Side-chain changes in a nanobody designed against a Neisseria DUF4288 protein

Target, a DUF4288 domain-containing protein from Neisseria: MPNTRSPTGWYYCSYLLRLTLAGSPSVQDPEARFLSYENTVLIRADSSLEAYDKTLRIARENETSYTNEHQQDVQWKLVGITDILPIYEALGDGAEIAFTLRPPRKLKNLQKWVLPRERFAES

Starting nanobody, numbered sequentially along the chain: QWQLVESGGGLVQAGGSLRLSCTASGFDSSNADFGWYRQTAGNEREWVAFIPTGGRTIYADSVKGRFTISRDNAKNTVYLQMNSLKPEDTAVYYCAALNFRLRRFSWGQGTPVTVSS

Modelled complex:
Amino acid sequence: MPNTRSPTGWYYCSYLLRLTLAGSPSVQDPEARFLSYENTVLIRADSSLEAYDKTLRIARENETSYTNEHQQDVQWKLVGITDILPIYEALGDGAEIAFTLRPPRKLKNLQKWVLPRERFAES
Amino acid sequence: QWQLVESGGGLVQAGGSLRLSCTASGFDSSNADFGWYRQTAGNEREWVAFIPTGGRTIYADSVKGRFTISRDNAKNTVYLQMNSLKPEDTAVYYCAALNFRLRRFSWGQGTPVTVSS
Repeated sequence: MPNTRSPTGWYYCSYLLRLTLAGSPSVQDPEARFLSYENTVLIRADSSLEAYDKTLRIARENETSYTNEHQQDVQWKLVGITDILPIYEALGDGAEIAFTLRPPRKLKNLQKWVLPRERFAES
Repeated sequence: QWQLVESGGGLVQAGGSLRLSCTASGFDSSNADFGWYRQTAGNEREWVAFIPTGGRTIYADSVKGRFTISRDNAKNTVYLQMNSLKPEDTAVYYCAALNFRLRRFSWGQGTPVTVSS
């Protein structure tokens, strides 16, 4: 990646954790499917490389292993860094912090991505 | 501490429908992400559907258009409406809950579904 410098000193940075059940034969199989979360953090840095290194440290600290109430060993394992993006606007209400280019889609399929306002009304 | 109890499984003919329910206790379902998994003997569990607290529901390709996941936060209950059932949908169905902030994941004891031809 180009070494893009943020004019604000802030970066939008993401890492991917996958959910595994330790000891499963599929845990190391590159063909297996895993539930995952992409976690996004704000990073103060003077370069994209510094932002990357800080994000990797945080991501490794967020790997977790434990045994759940059903006696299954559960792991959240790091897949890797998925985004390092400079933030161009000062942080505040309405600031743009990220944007994503998506493939062209029919309008009807774009509309299926929309969340309705009532989803956020109190029940 | 988290308890998940599935119900609604049973025997149904191909083309039929079933509605699975999962009642959660020990956490606030409005702050949890839920999924359904299924498993046949000798195989690992496969995910079926996922309903996050925010964002869109997602489905495995094999069930898309036939199954619908939904939630009723007032009842701490998650549903899987299964329509146009096929013999290959025969499995034990497990409700799962997770809280990513706490890195917590758990699943229930399962409810068996048999689809006869």

All structures and outcomes described here were computed rather than measured, and real binding may differ.

1. The first change was R103Y, in the binder's CDR3. R103 lay against target N62, T64 and W76, hydrogen-bonded to N62, and used its backbone to bond to target Y66 and W76. The prediction was a large loss of binding. The variant could not be placed reliably on the target, perhaps because a rigid ring could not follow the path of the flexible arginine. The starting design remained the parent sequence.

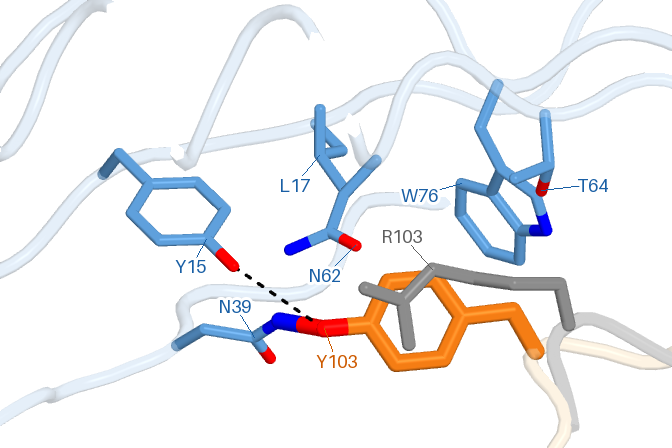
R103Y beside target N62, T64 and W76, with the old side chain gray, the new one orange and target residues blue. Only one of the repeated predictions is pictured each time, with dashes for its possible hydrogen bonds; the text goes by what most predictions agree on, which may be fewer bonds.

2. F100I and R104H were made together. Binder F100 had nestled among target L17, Y37, N39 and W76, and R104 had formed a salt bridge with target E69. For this variant, the predicted strength of binding fell. I100 found no lasting contact, while H104 rested on target Y66. The binder shifted, gaining packing against target L35 and Y37 but losing hydrogen bonds from its D33 to target Y37 and from its E44 to target S24 and S26. Loss of either the ring or the salt bridge could have been responsible.

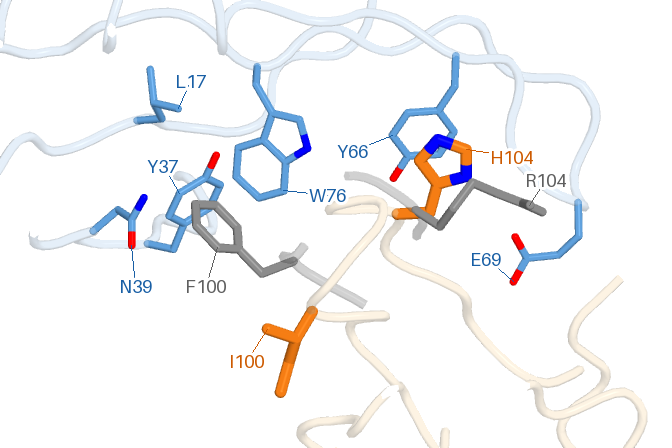
F100I and R104H with target L17, Y37, Y66, E69 and W76.

3. The next variant combined L98F, F100Y and S106N. Binder L98 and F100 both touched target Y37, and S106 hydrogen-bonded to target E69. In the model, these changes probably left the binder holding the target far less tightly. No dependable complex emerged. Enlarging two neighbours of target Y37 may have crowded it, although no change was isolated.

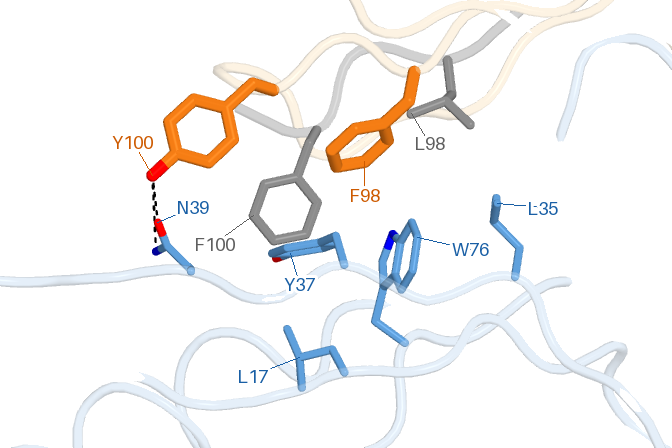
F100Y and L98F with target L17, L35, Y37 and W76.

4. R103S shortened the binder side chain that ran along target N62, T64 and W76. Taken alone, this variant was expected to bind far less tightly than the parent sequence. Its position on the target was uncertain. Serine can form hydrogen bonds, but it presumably lacked the reach and packing surface of arginine.

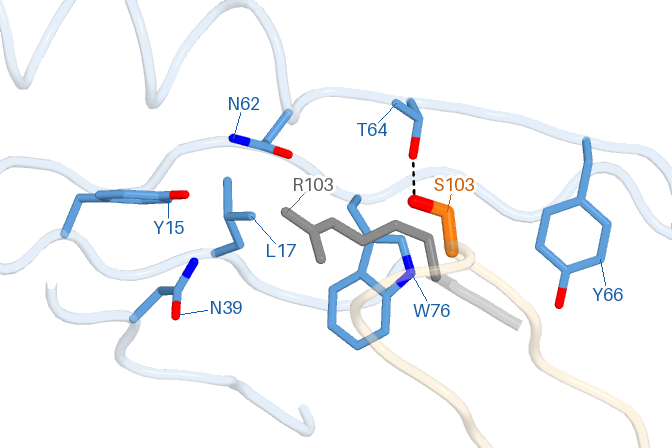
R103S with target N62, T64, Y66 and W76.

5. G54T, L98W and F100W came next. G54, in the binder's CDR2, only grazed target R119, whereas L98 and F100 shared target Y37. The computed result was sharply reduced binding, with no well-defined arrangement of the two proteins. Two tryptophans may have been too bulky for adjoining sites, and the threonine's part was unknown.

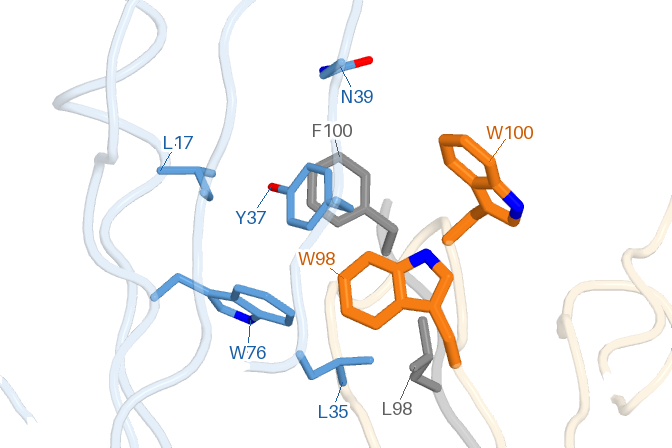
F100W and L98W with target L17, L35, Y37 and W76.

6. F100N and R104V replaced the binder's ring among target L17, Y37, N39 and W76 and its charged partner for target E69. For this pair, the modelled strength of binding shrank greatly. New contacts could not be assigned. A small polar amide seemed a poor substitute for phenylalanine in such largely hydrophobic surroundings, though the valine may also have contributed.

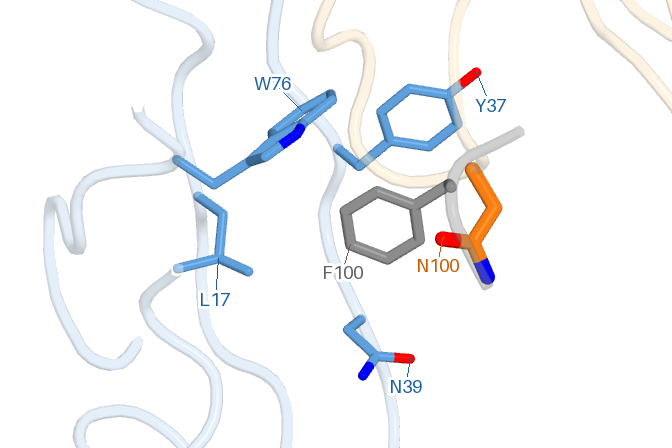
F100N, laid onto the parent's pose, with target L17, Y37, N39 and W76.

7. F100P altered only the binder residue lying against target L17, Y37, N39 and W76. By prediction, it left the binder gripping the target much less tightly. No trustworthy binding mode was found. Proline both removes the aromatic ring and restricts the backbone, so lost packing and a distorted CDR3 were each plausible causes.

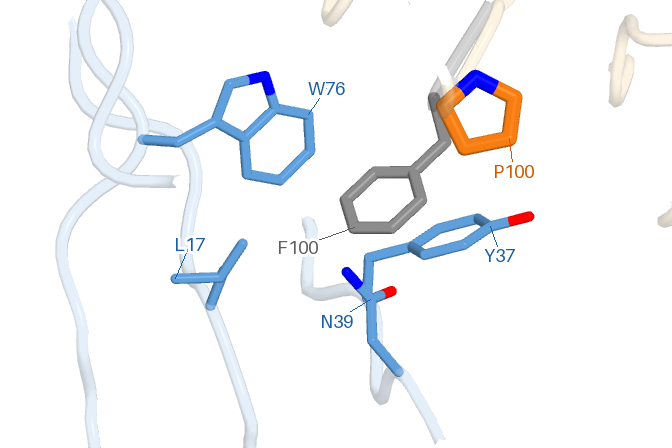
F100P with target L17, Y37, N39 and W76.

8. L98V trimmed a carbon from the binder leucine that touched target Y37. On its own, this change was predicted to give tighter binding than the parent sequence. V98 met both Y37 and W76 of the target, and binder D33 now packed against that tyrosine, although binder R103 lost its hydrogen bond to the backbone of target N62. The compact side chain may have let the binder settle closer to the aromatic rings. L98V was carried forward.

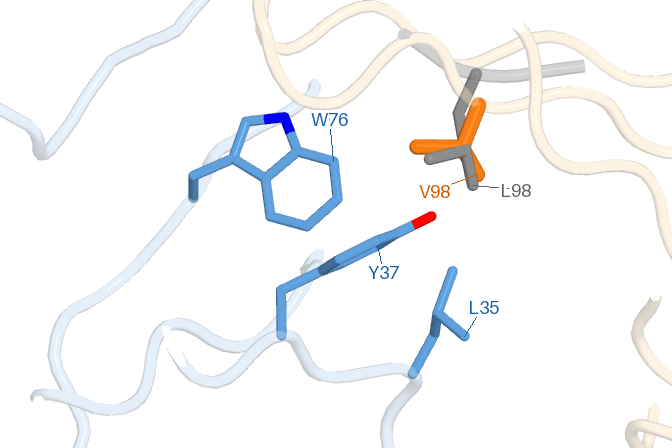
L98V with target L35, Y37 and W76.

9. V98M and F100Y were introduced into the new parent sequence, where both binder positions contacted target Y37 and W76. The prediction was much weaker binding, and the variant had no settled placement. The longer methionine, the added hydroxyl or both may have overfilled a closely fitted region.

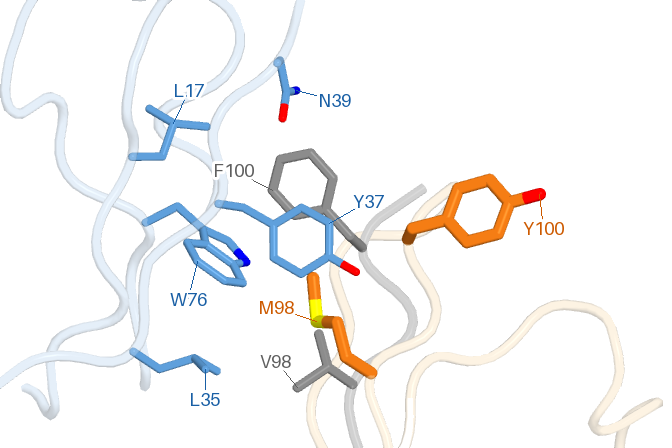
F100Y and V98M with target L17, Y37, N39 and W76.

10. T53S, G54F and F105V spanned two binder loops. T53 brushed target R119, and G54 brushed target L115 and R119. F105 sat against target L19 and V74, with a backbone hydrogen bond to target Y66. For this variant, the expected strength of binding dropped steeply. The model offered no reliable interface. Valine may have been too small to cover the patch under F105, but the CDR2 changes could not be excluded.

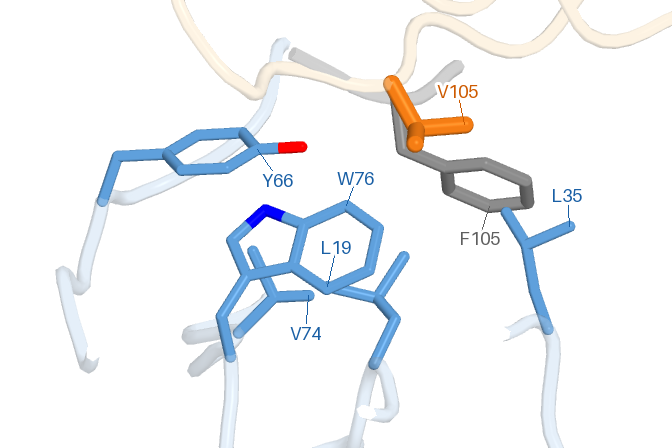
F105V with target L19, Y66 and V74.

11. D33G, G54D and R56L were combined. Binder D33 packed against and hydrogen-bonded to target Y37, G54 lay at the edge of target L115 and R119, and R56 rested on target W113 while bonding to its backbone. According to the model, the changes probably left the binder far more weakly attached. Its orientation was unresolved. Removing the D33 side chain was one plausible cause among the three.

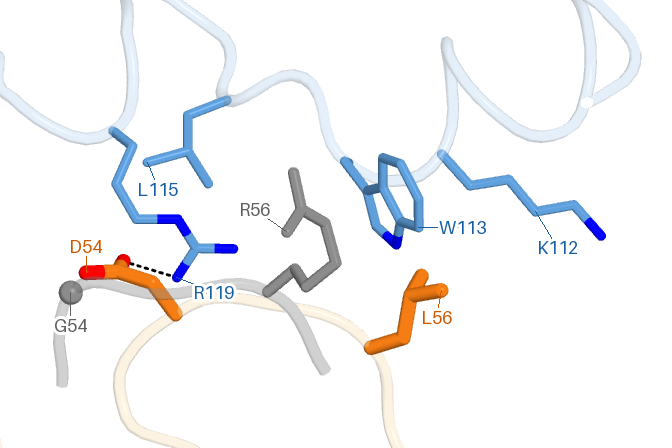
G54D and R56L with target W113, L115 and R119.

12. T53I, G54A and R56I made the binder's CDR2 more hydrophobic. T53 and G54 had only skimmed the target near R119, while R56 had engaged the side chain and backbone of target W113. Taken as a whole, the variant was predicted to bind about as tightly as the parent sequence. I53 and A54 remained marginal contacts, I56 kept the packing on target W113 without the hydrogen bond, and binder R104 lost a contact with target Y66. The hydrogen bond thus appeared dispensable, at least in this combination. The changes were not kept.

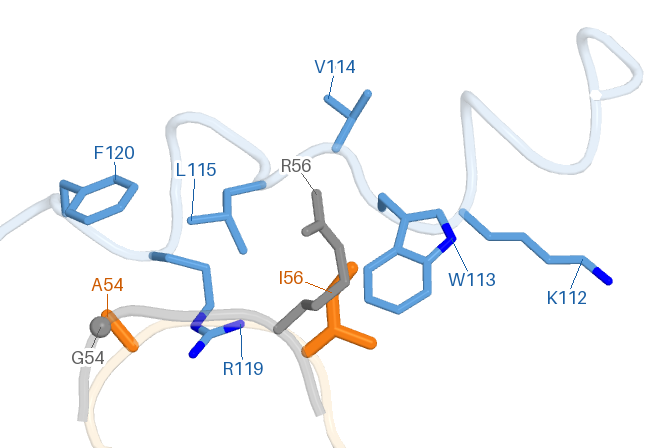
R56I and G54A with target W113, L115, R119 and F120.

13. R56D, F100W and F105W followed. Binder R56 had leaned on target W113, F100 on the cluster around target Y37, and F105 on target L19 and V74. The computed verdict was a severe reduction in binding. No credible complex was obtained. The indoles may have been too large for their sites, and a short, charged aspartate may have covered target W113 poorly.

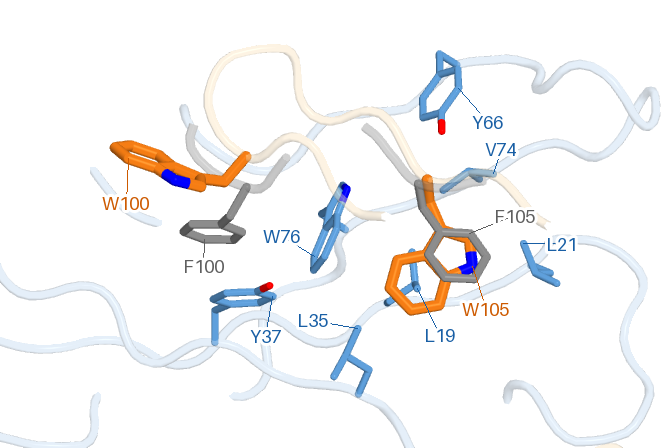
F105W and F100W, laid onto the parent's pose, with target L19, Y37, V74 and W76.

14. R103V and R104M replaced adjacent binder arginines. R103 contacted target N62, T64 and W76, and R104, in this parent sequence, lay on target Y66. For the double variant, predicted binding strength fell a long way, and no contacts could be read with confidence. Because serine and tyrosine had each been costly at 103, the short, branched valine was the likelier cause.

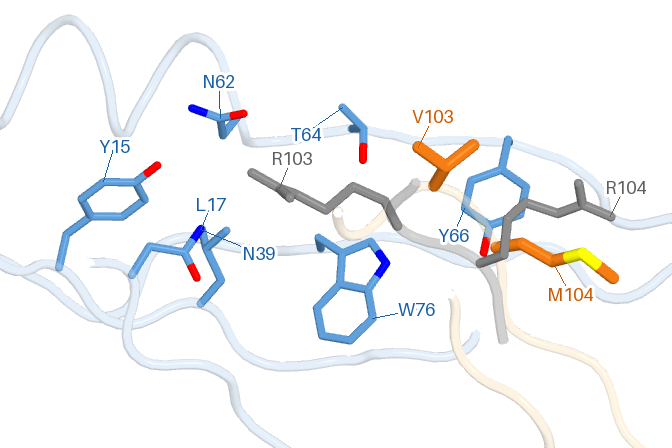
R103V and R104M with target N62, T64, Y66 and W76.

15. F50A, G55V and F105I were made at once. Binder F50 covered target L35, G55 lightly met target L115 and R119, and F105 covered target L19 and V74. As modelled, the changes left the binder holding on far less tightly. The geometry of the complex was indeterminate. Losing two aromatic rings probably reduced hydrophobic contact, and valine might also have strained a backbone suited to glycine.

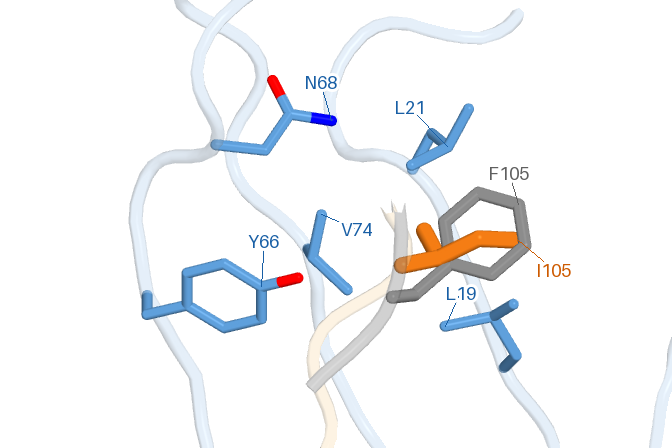
F105I, laid onto the parent's pose, with target L19, L21, Y66 and V74.

16. G54I was paired with R104Y. Binder G54 had made only glancing contact with target L115 and R119, and R104 had rested on target Y66. Taken together, the changes were expected to give tighter binding than the parent sequence. Y104 packed against and hydrogen-bonded to target E69, while I54 merely grazed target F120. Tyrosine offers a carboxylate a hydrogen-bond donor as well as a broad surface, which may have helped, but neither change was tested alone. Both entered the parent sequence.

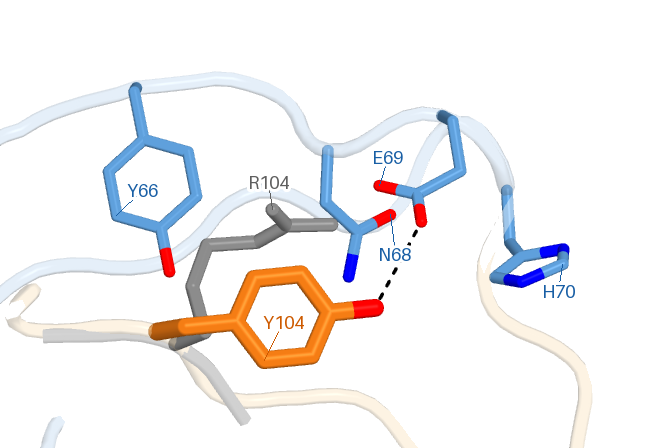
R104Y with target Y66, N68, E69 and H70.

17. R103Q put a neutral amide in place of the binder arginine, which hydrogen-bonded to target N62 and lay against target T64 and W76. The prediction was reduced binding. Q103 kept the backbone bonds to target Y66 and W76 and the packing on W76. It also hydrogen-bonded to target T64 and the backbone of N62, but no longer packed against T64. Hydrogen bonding apparently did not make up for lost length or charge, and the change was dropped.

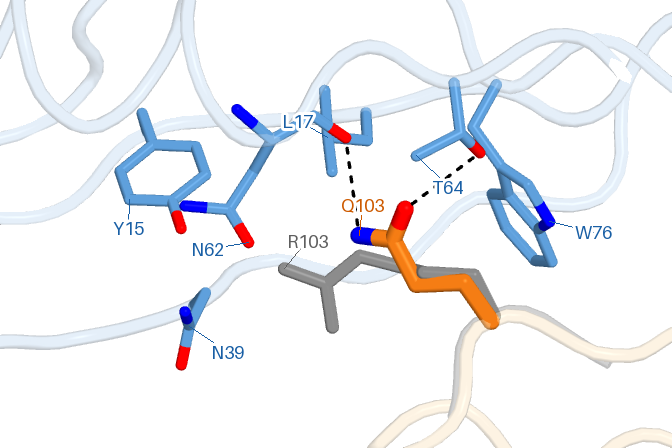
R103Q with target N39, N62, T64 and W76.

18. V98W enlarged the binder residue against target Y37 and W76, while R103G removed the side chain that reached target N62, T64 and W76. For this variant, the computed strength of binding declined drastically. It could not be positioned with any certainty. Crowding at 98 and an emptied site at 103 were both consistent with earlier variants.

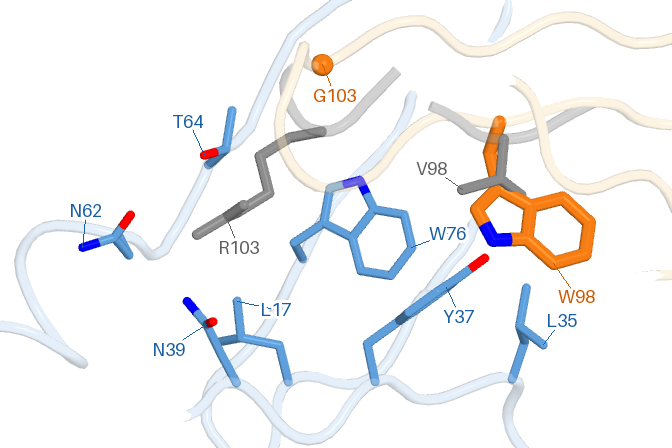
R103G and V98W, laid onto the parent's pose, with target Y37, N62, T64 and W76.

19. A32Y, P52T and R103K were combined. Binder A32 and P52 had no persistent target contact, and R103 occupied its site at target N62, T64 and W76. In the prediction, these changes probably left the binder holding the target more tightly. K103 preserved the arginine's contacts and also packed against target N62. Y32 and T52 made no lasting contact, yet binder I54 and R56 now met target L115, and the backbone bond to target R119 passed from binder G55 to I54. Binder W2 lost its backbone bond to target E69. Lysine seemed to suit the site and T52 may have reshaped CDR2, but the credit could not be divided. All three changes were kept.

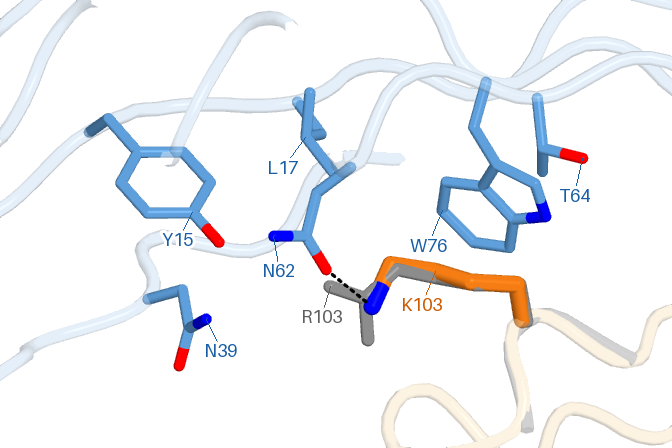
R103K with target N39, N62, T64 and W76.

The best design overall carried A32Y, P52T, G54I, L98V, R103K and R104Y. It was predicted to bind far better than the starting nanobody, and its interface was modelled with moderate confidence.

Final sequence: QWQLVESGGGLVQAGGSLRLSCTASGFDSSNYDFGWYRQTAGNEREWVAFITTIGRTIYADSVKGRFTISRDNAKNTVYLQMNSLKPEDTAVYYCAAVNFRLKYFSWGQGTPVTVSS

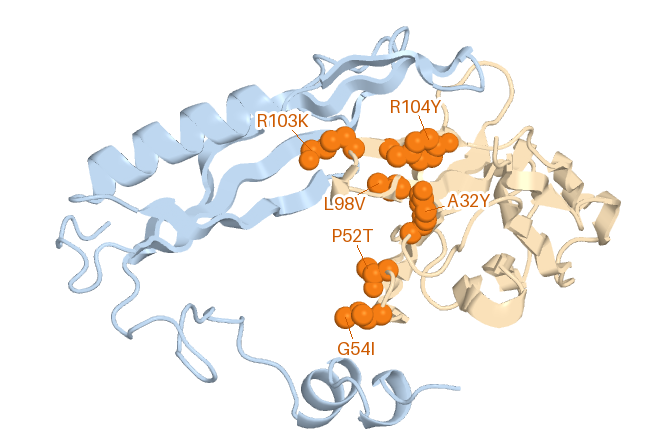
The whole final complex, with the target pale blue, the binder pale orange and the side chains that differ from the start as orange spheres.

The predictions favored a binder whose CDR3 fitted closely against the hydrophobic and aromatic residues of the target's strands. This meant a compact valine at 98 against target Y37 and W76, phenylalanine at 100 among target L17, Y37, N39 and W76, and phenylalanine at 105 over target L19, L21 and V74. Position 103 did best with a long, flexible, positively charged side chain, lysine or arginine, although no salt bridge explained the preference for charge. Tyrosine at 104 met target E69, and backbone hydrogen bonds from binder 103 and 105 tied the loop to target Y66, N68 and W76.

Around this core, binder D33 engaged target Y37, F50 covered target L35, E44 bonded to target S24 and S26, and S106 and W107 met target Q72. The CDR2 edge near target W113, L115 and R119 appeared more tolerant, accepting aliphatic side chains at binder 53, 54 and 56 in some combinations.

The predictions disfavored short, neutral or aromatic residues at binder 103 and proline at 100. Every other variant that replaced F100 or F105, or placed methionine or an aromatic ring at 98, also lost predicted binding, though always alongside other changes. On that evidence, the modelled target favored keeping both phenylalanines and avoiding added bulk at 98.